Side-chain replacements in a minibinder against a DUF1488 protein

The starting design was a 93-residue minibinder, modelled with one strand paired along a strand of its target, a DUF1488 domain-containing protein from Pseudomonadota. All structures and outcomes described here were computed, and none was confirmed by experiment.

Target sequence: MEIKFEKKEAYDINNEGLLFDALVDGEKVTCVATREALWEGLEGDQVLSLQAAFEAGQERIQDAARVLIADGVQRSHGLEDLPQPVVVKRAHIAVV

Starting binder sequence: GIVERRFRMSRDEFERAFDIALNRGYTPTFTDLDGNTLTMRIDSDGNRILVADNYEAFGLEAPVRVRNSTVEVEDGNLVLQIDRTRYIFEVVQ

Computed backbone of the complex, before any changes:
């Protein structure tokens, strides 16, 4: 399973986070990095804008998303059944 | 299915809404060139609703219940997507 990521300029009001896309074997999966993950899970939480925090912590956010997608695909028996958006929370960043 | 509605927005209002949403992670108020506003509130039942100070200005008749909503920049415009409706605010130079 190959996972690549694409940045987008989008904010999810309901999940209170920045949206980004994963391409899972070429299939788009919508992801969100919550405000808490960006500000409190990454070392830039006090002084950076959300977009700056996302850029600074991009590797950690993407690594967390890879784990969540892999686990979700296994649990849901395929990409079609994966709940979306895939939500990267503070806890997912702190463990990584 | 997707409904698109287009409105005009000043550069200043675009930059304010962009900053509130994409830099600070809060829900902005969307203001058109005439000063009409769209915003979101939580009603007495706990539902997120889209409200306006002038519903007719936004092609609405009443508050709209919101299930999913995003704010994005597309082709230099600020786009509020509420479920299957896109409110496109075009920046005026």
């Amino acid at each position: 399973m190959e996972i690549k990521f694409e940045k987008k300029e989008a904010y999810d009001i309901n999940n209170e986070g920045l949206l980004f896309d994963a391409l899972v074997d070429g299939e788009k999966v919508t992801c969100v990095a919550t405000r808490e993950a960006l500000w409190e899970g990454l070392e830039g939480d006090q002084v950076l804008s959300l977009q700056a925090a996302f850029e600074a912590g991009q590797e950690r956010i993407q690594d967390a998303a890879r784990v969540l997608i892999a686990d979700g695909v296994q649990r849901s028996h395929g990409l079609e059944d994966l709940p979306q958006p895939v939500v990267v929370k503070r806890a997912h960043i702190a463990v990584v | 299915g997707i409904v698109e509605r287009r409105f005009r927005m000043s550069r200043d209002e675009f930059e304010r809404a962009f900053d509130i949403a994409l830099n600070r992670g809060y829900t902005p108020t969307f203001t058109d060139l005439d000063g009409n506003t769209l915003t979101m509130r939580i009603d007495s039942d706990g539902n997120r609703i889209l409200v306006a100070d002038n519903y007719e200005a936004f092609g609405l008749e009443a508050p709209v219940r919101v299930r999913n909503s995003t704010v994005e920049v597309e082709d230099g415009n600020l786009v509020l997507q509420i479920d299957r409706t896109r409110y496109i605010f075009e920046v005026v130079q």

On the binder's fifth strand, S69, V71 and V73 formed backbone hydrogen bonds with target I13, Y11 and E9, respectively. Binder T27, M40 and R48 gathered around target I13. The binder's first helix laid A21 and L22 against target Y11 and brought N23 to target S49, L50 and Q51. Just beyond it, the backbone of binder G25 hydrogen-bonded to target Y11 and R35.

Each mutant was made from the working design, the best at that point, and compared with it. Residues belong to the binder unless marked as the target's.

The predicted effect of N23->Y on binding was a large reduction. Tyrosine kept the backbone bond to target L50 and the contact with target S49, but merely rested against target Q51, where asparagine had made a hydrogen bond. The ring may have been too bulky for this polar site.

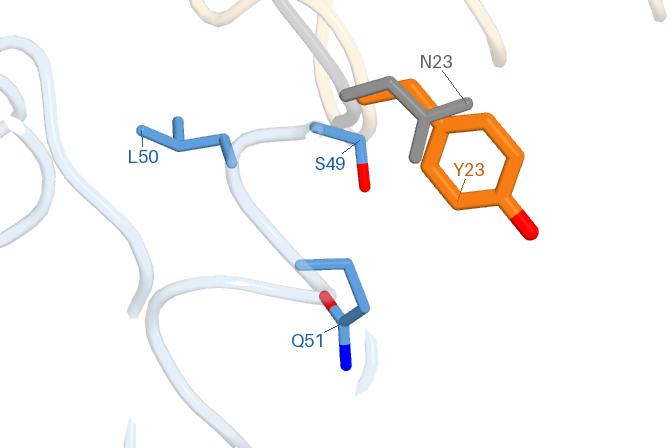
N23->Y beside target S49, L50 and Q51, with the old side chain gray, the new one orange and target residues blue. Dashes in these pictures mark polar contacts in a single prediction; a bond that most other predictions lack is treated as absent in the text.

S69->A was predicted to improve binding, and it entered the working design. Alanine gave up the serine side chain's hydrogen bond to target N14 while keeping the backbone bonds and the packing against target I13. A methyl group may have suited that nonpolar neighbor better.

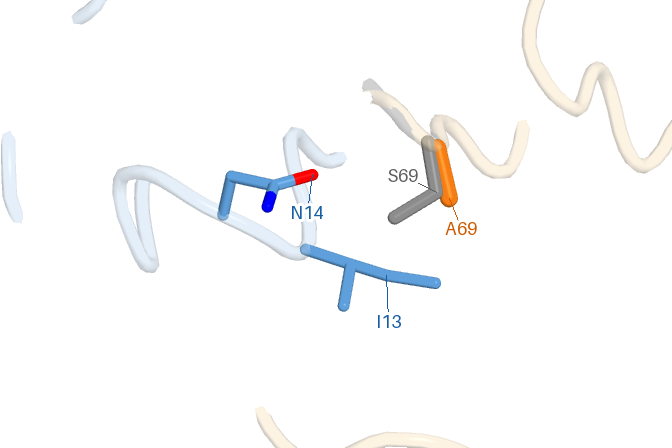
S69->A beside target I13 and N14.

Carrying G25->F, the binder was expected to bind far worse than the working design. The ring reached target Y11, G17, L18, L38 and L50, but the loop lost its backbone bond to target R35, and neighboring helix contacts gave way. Making room for a side chain apparently disturbed the fit.

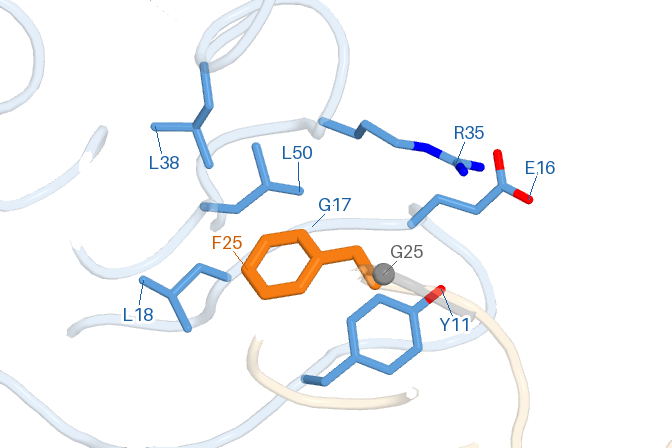
G25->F among target Y11, G17, L18, R35, L38 and L50.

Taken on its own, A21->L appeared to disfavor binding in the model. Leucine lay against target Y11 as alanine had, gaining no new partner, while N23 lost its hydrogen bond to target Q51. The extra bulk may have nudged the helix.

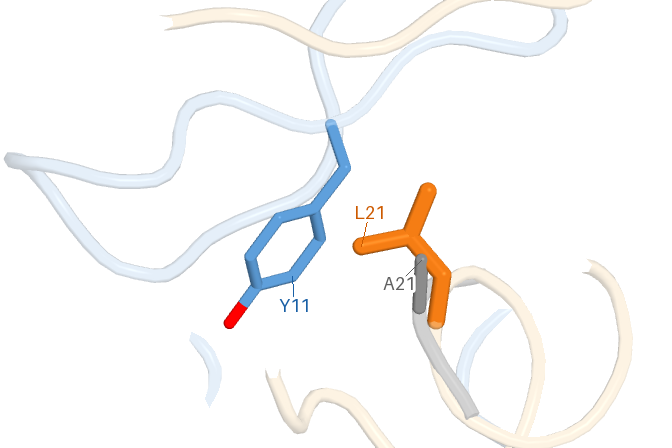
A21->L beside target Y11.

A69->I was predicted to come out far behind the working design. Its own contacts with target I13 and N14 persisted, but A21, L22 and G25 lost theirs with target Y11, Q51 and R35, respectively. This suggested that a larger, branched residue on the strand could unsettle the helix side of the interface.

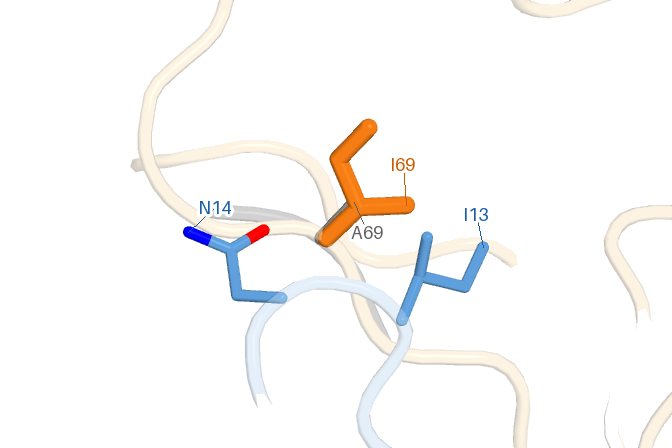
A69->I beside target I13 and N14.

For L22->P with E72->S, the computed verdict was a large loss. The binder shifted, and position 22 left target E9, A10, Y11 and Q51 for target W39, Q46 and V47, while N23 lost its backbone bond to target L50. Serine still touched target A10, as glutamate had. Proline, which distorts helices, was the likelier cause, though this mutant could not separate the two.

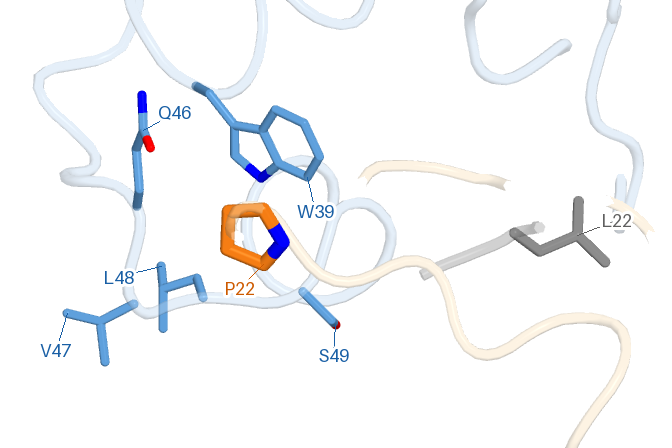
L22->P near target W39, Q46 and V47, with the old binder laid onto the new pose.

The modelled effect of N23->Q with R67->Y was a reduction in binding. Glutamine kept asparagine's contacts and added a hydrogen bond to target S49, and tyrosine preserved the loop's backbone bond to target N14. L22, however, slipped off target Q51. Neither replacement could be blamed individually.

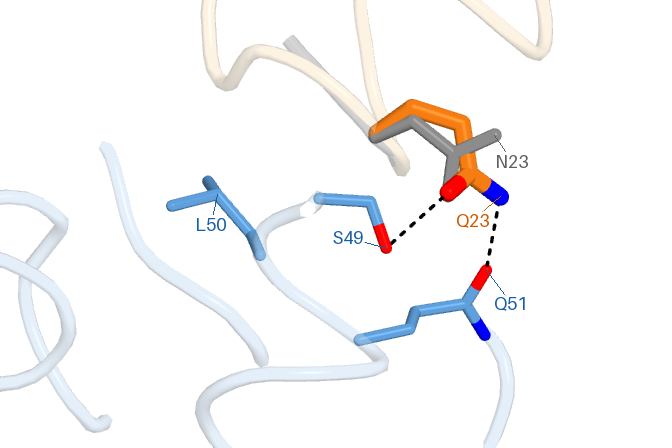
N23->Q beside target S49, L50 and Q51.

V71->I made essentially no difference to predicted binding and was not kept. Isoleucine maintained the strand pairing and the contact with target I13 and also leaned on target Y11, while Y26 settled against target R35. The extra methyl group seemed to be tolerated without benefit.

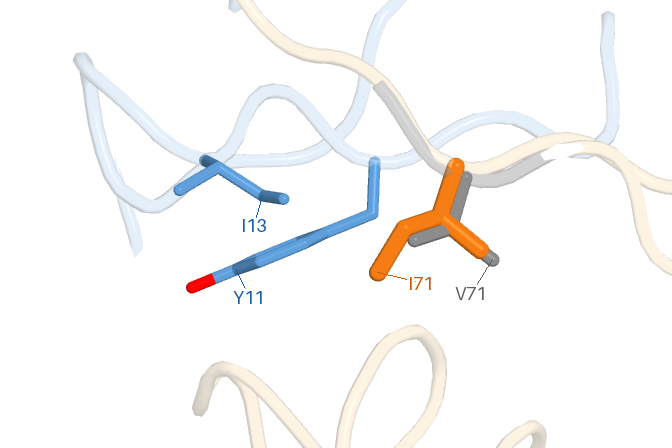
V71->I beside target Y11 and I13.

Carrying A21->L and R48->S, the binder was predicted to bind worse than the working design. Leucine again touched target Y11, and the bond from N23 to target Q51 again disappeared. On the fourth strand, serine fell short of target I13, which arginine had reached, and N68 took over from R67 in bonding to target N14. The setback resembled that of A21->L alone.

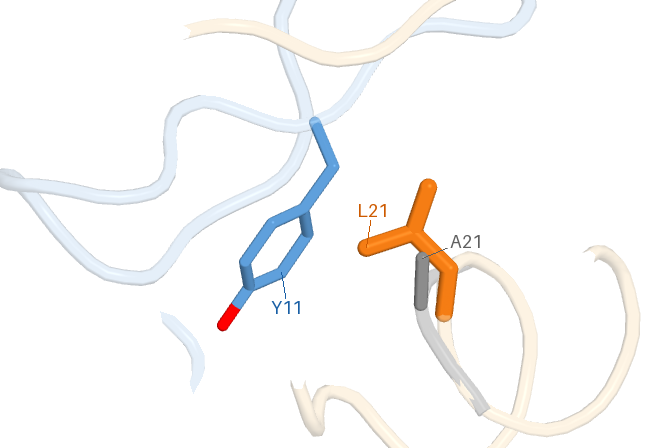
A21->L in the double mutant, beside target Y11.

Taken together, Y26->H and R67->W appeared in the model to disfavor binding strongly. Of these loop residues, Y26 had only grazed target Y11 and R35, and R67 had held target N14 through its backbone. The mutant could not be placed reliably on the target, leaving no contacts to explain the loss or apportion it.

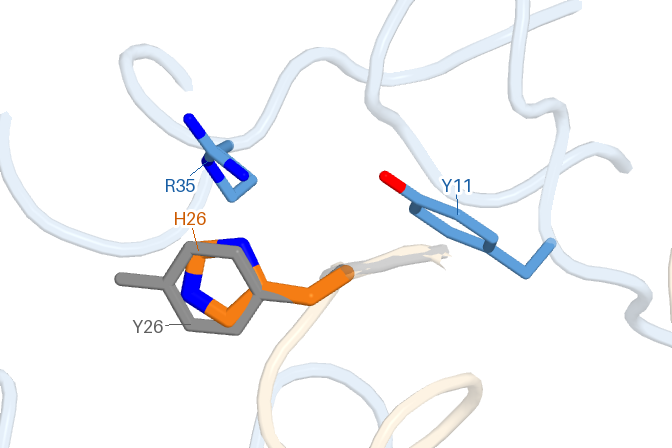
Y26->H near target Y11 and R35.

L22->P alone was expected to finish far behind the working design. No dependable arrangement of the complex emerged, so proline was damaging even without the change at position 72. It presumably both strained the helix and removed leucine's broad contact with target E9, A10, Y11 and Q51.

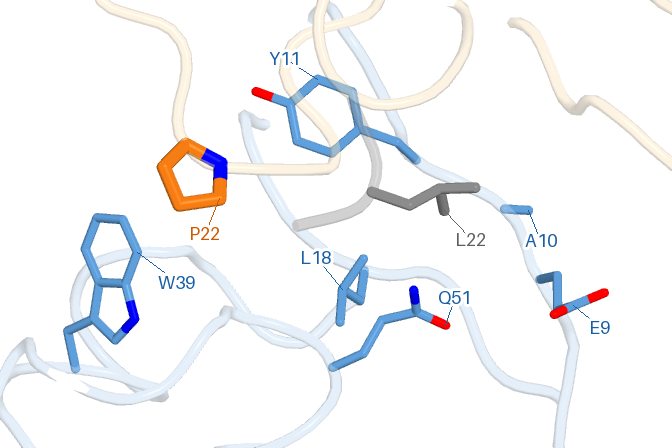
L22->P near target E9, A10, Y11 and Q51, with the mutant laid onto the earlier design's pose.

For Y26->E, the computed verdict was a gain, and the replacement was kept. Tyrosine had brushed target Y11 and R35, whereas glutamate brushed only the former, and L22 lost its contact with target Y11. These changes did not explain the gain. Longer-range attraction to the positively charged target R35 was possible, but no salt bridge appeared.

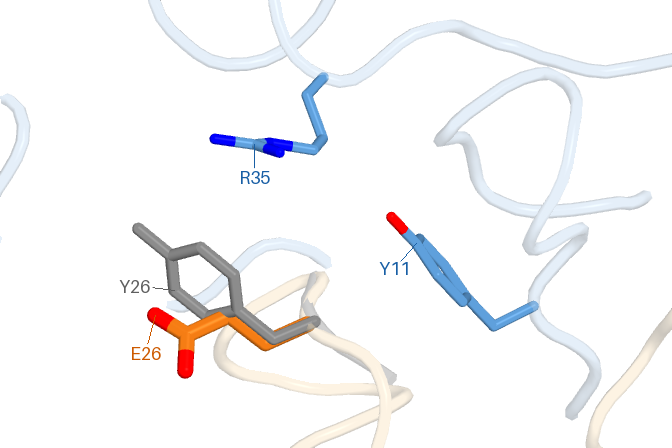
Y26->E near target Y11 and R35.

Judged against the updated working design, the predicted effect of R48->S was a large reduction in binding. Arginine's long side chain had lain against target I13, and with serine the model found no trustworthy placement. Reach probably mattered here, although the milder loss when this replacement accompanied A21->L suggested that its cost depended on the surrounding sequence.

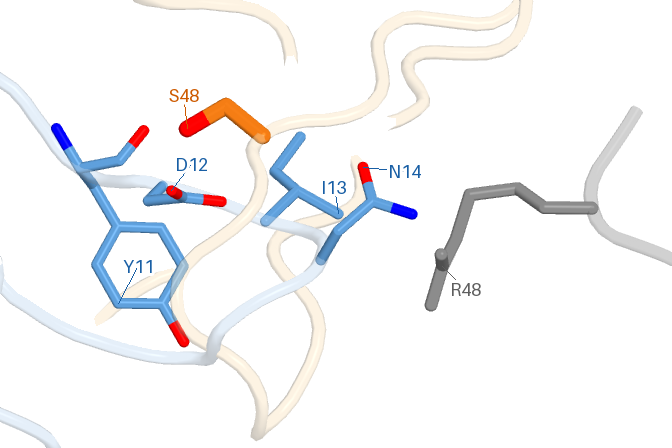
R48->S near target Y11, D12, I13 and N14, with the mutant laid onto the earlier design's pose.

L33->I left modelled binding about the same and was not adopted. Neither side chain at this loop position made lasting contact with the target, consistent with the neutral result, although L22 regained its contact with target Y11.

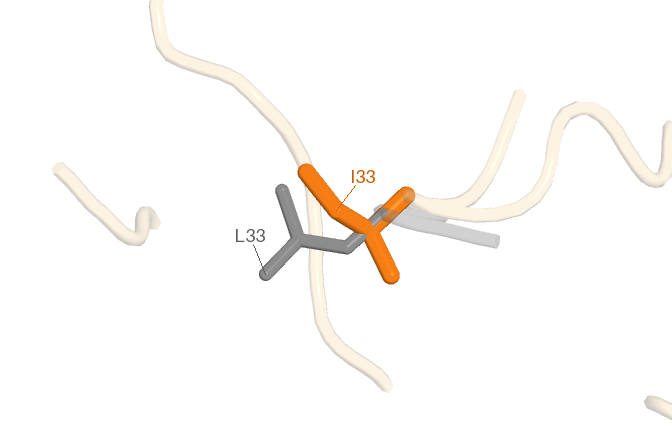
L33->I, with no target residue close enough to be drawn.

Carrying F18->R and M40->V, the binder was predicted to bind better than the working design, and both were retained. In the helix, position 18 exchanged contact with target Q51 for a salt bridge to target E9. On the third strand, valine still met target I13. L22 gained a backbone bond to target Q51 as N23 lost its own hydrogen bond there, and R48 moved from target I13 to target N14. The charge pairing was a plausible contributor, but neither replacement was examined alone.

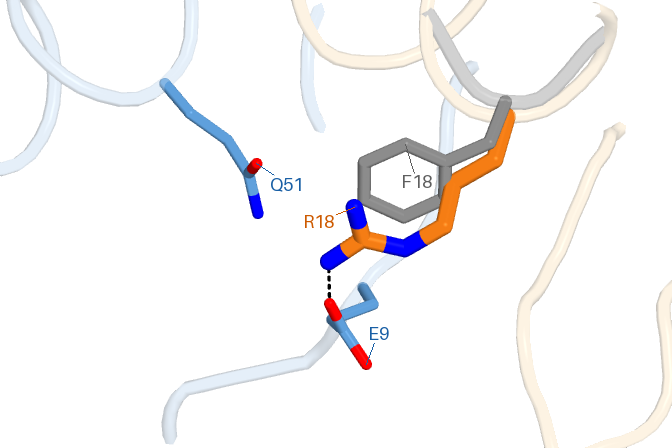
F18->R beside target E9 and Q51.

On its own, G25->P appeared to weaken computed binding greatly. Proline pressed against target Y11, R35, W39 and L50 but forfeited glycine's backbone bonds to target Y11 and R35. Proline has no amide hydrogen and restricts the backbone, and, as with phenylalanine, added packing apparently could not make up for disturbed loop geometry.

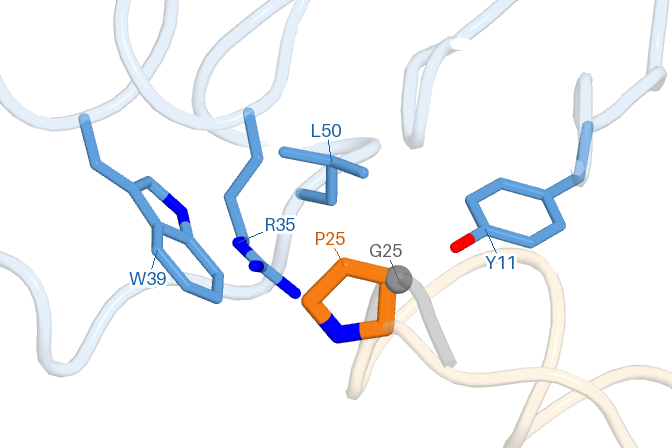
G25->P among target Y11, R35, W39 and L50.

A69->F was predicted to fall far behind the working design. Phenylalanine stayed paired with target I13 but lost the backbone bond to target N14. Despite some new contacts elsewhere, T27 left target I13, A21 left target Y11, and L22 lost its backbone bond to target Q51. As with isoleucine, crowding was the likely reason.

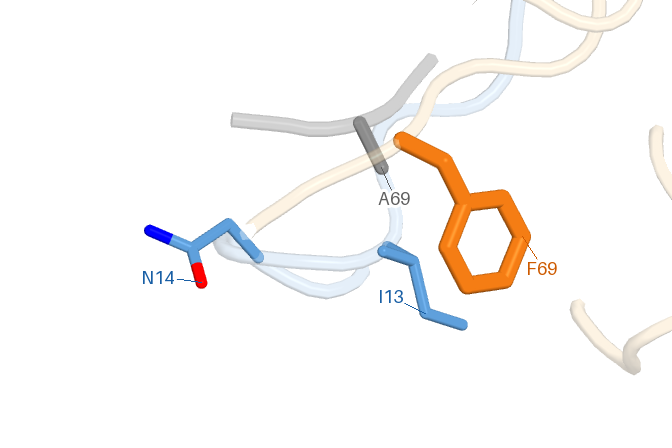
A69->F beside target I13 and N14.

The best design overall combined S69->A, Y26->E, F18->R and M40->V. It was predicted to bind far better than the starting design, with a confidently modelled interface.

Final binder sequence: GIVERRFRMSRDEFERARDIALNRGETPTFTDLDGNTLTVRIDSDGNRILVADNYEAFGLEAPVRVRNATVEVEDGNLVLQIDRTRYIFEVVQ

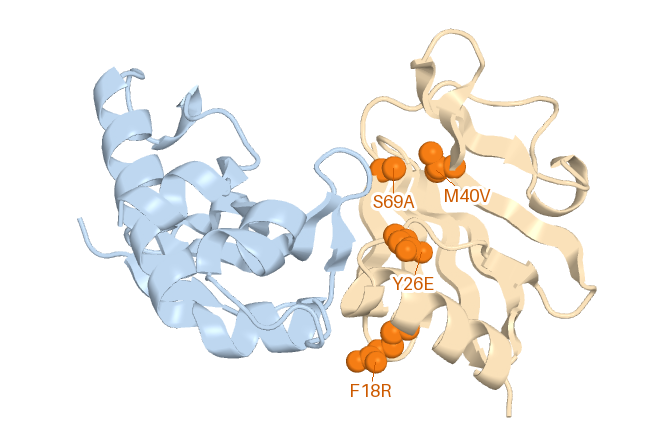
The whole final complex, with the target pale blue, the binder pale orange and side chains that differ from the start as orange spheres.

For this target, the predictions favored a binder strand paired through positions 69, 71 and 73 with target I13, Y11 and E9. Alanine was the best residue tried at 69, while valine and isoleucine served equally at 71. Around target I13 and N14, the favored arrangement had compact side chains at 27 and 40 and a long arginine at 48. On the helix side, it had a small alanine at 21, a nonpolar leucine at 22, a short polar asparagine at 23, and glycine at 25 presenting its backbone to target Y11 and R35. Glutamate was preferred to tyrosine at 26, and arginine at 18, facing target E9, was favored in company with valine at 40.

The predictions argued against bulk at 21, 23, 25 and 69, proline at 22 or 25, and shortening 48 to serine. Extra packing was a poor trade when it came at the cost of the backbone hydrogen bonds that seated the binder.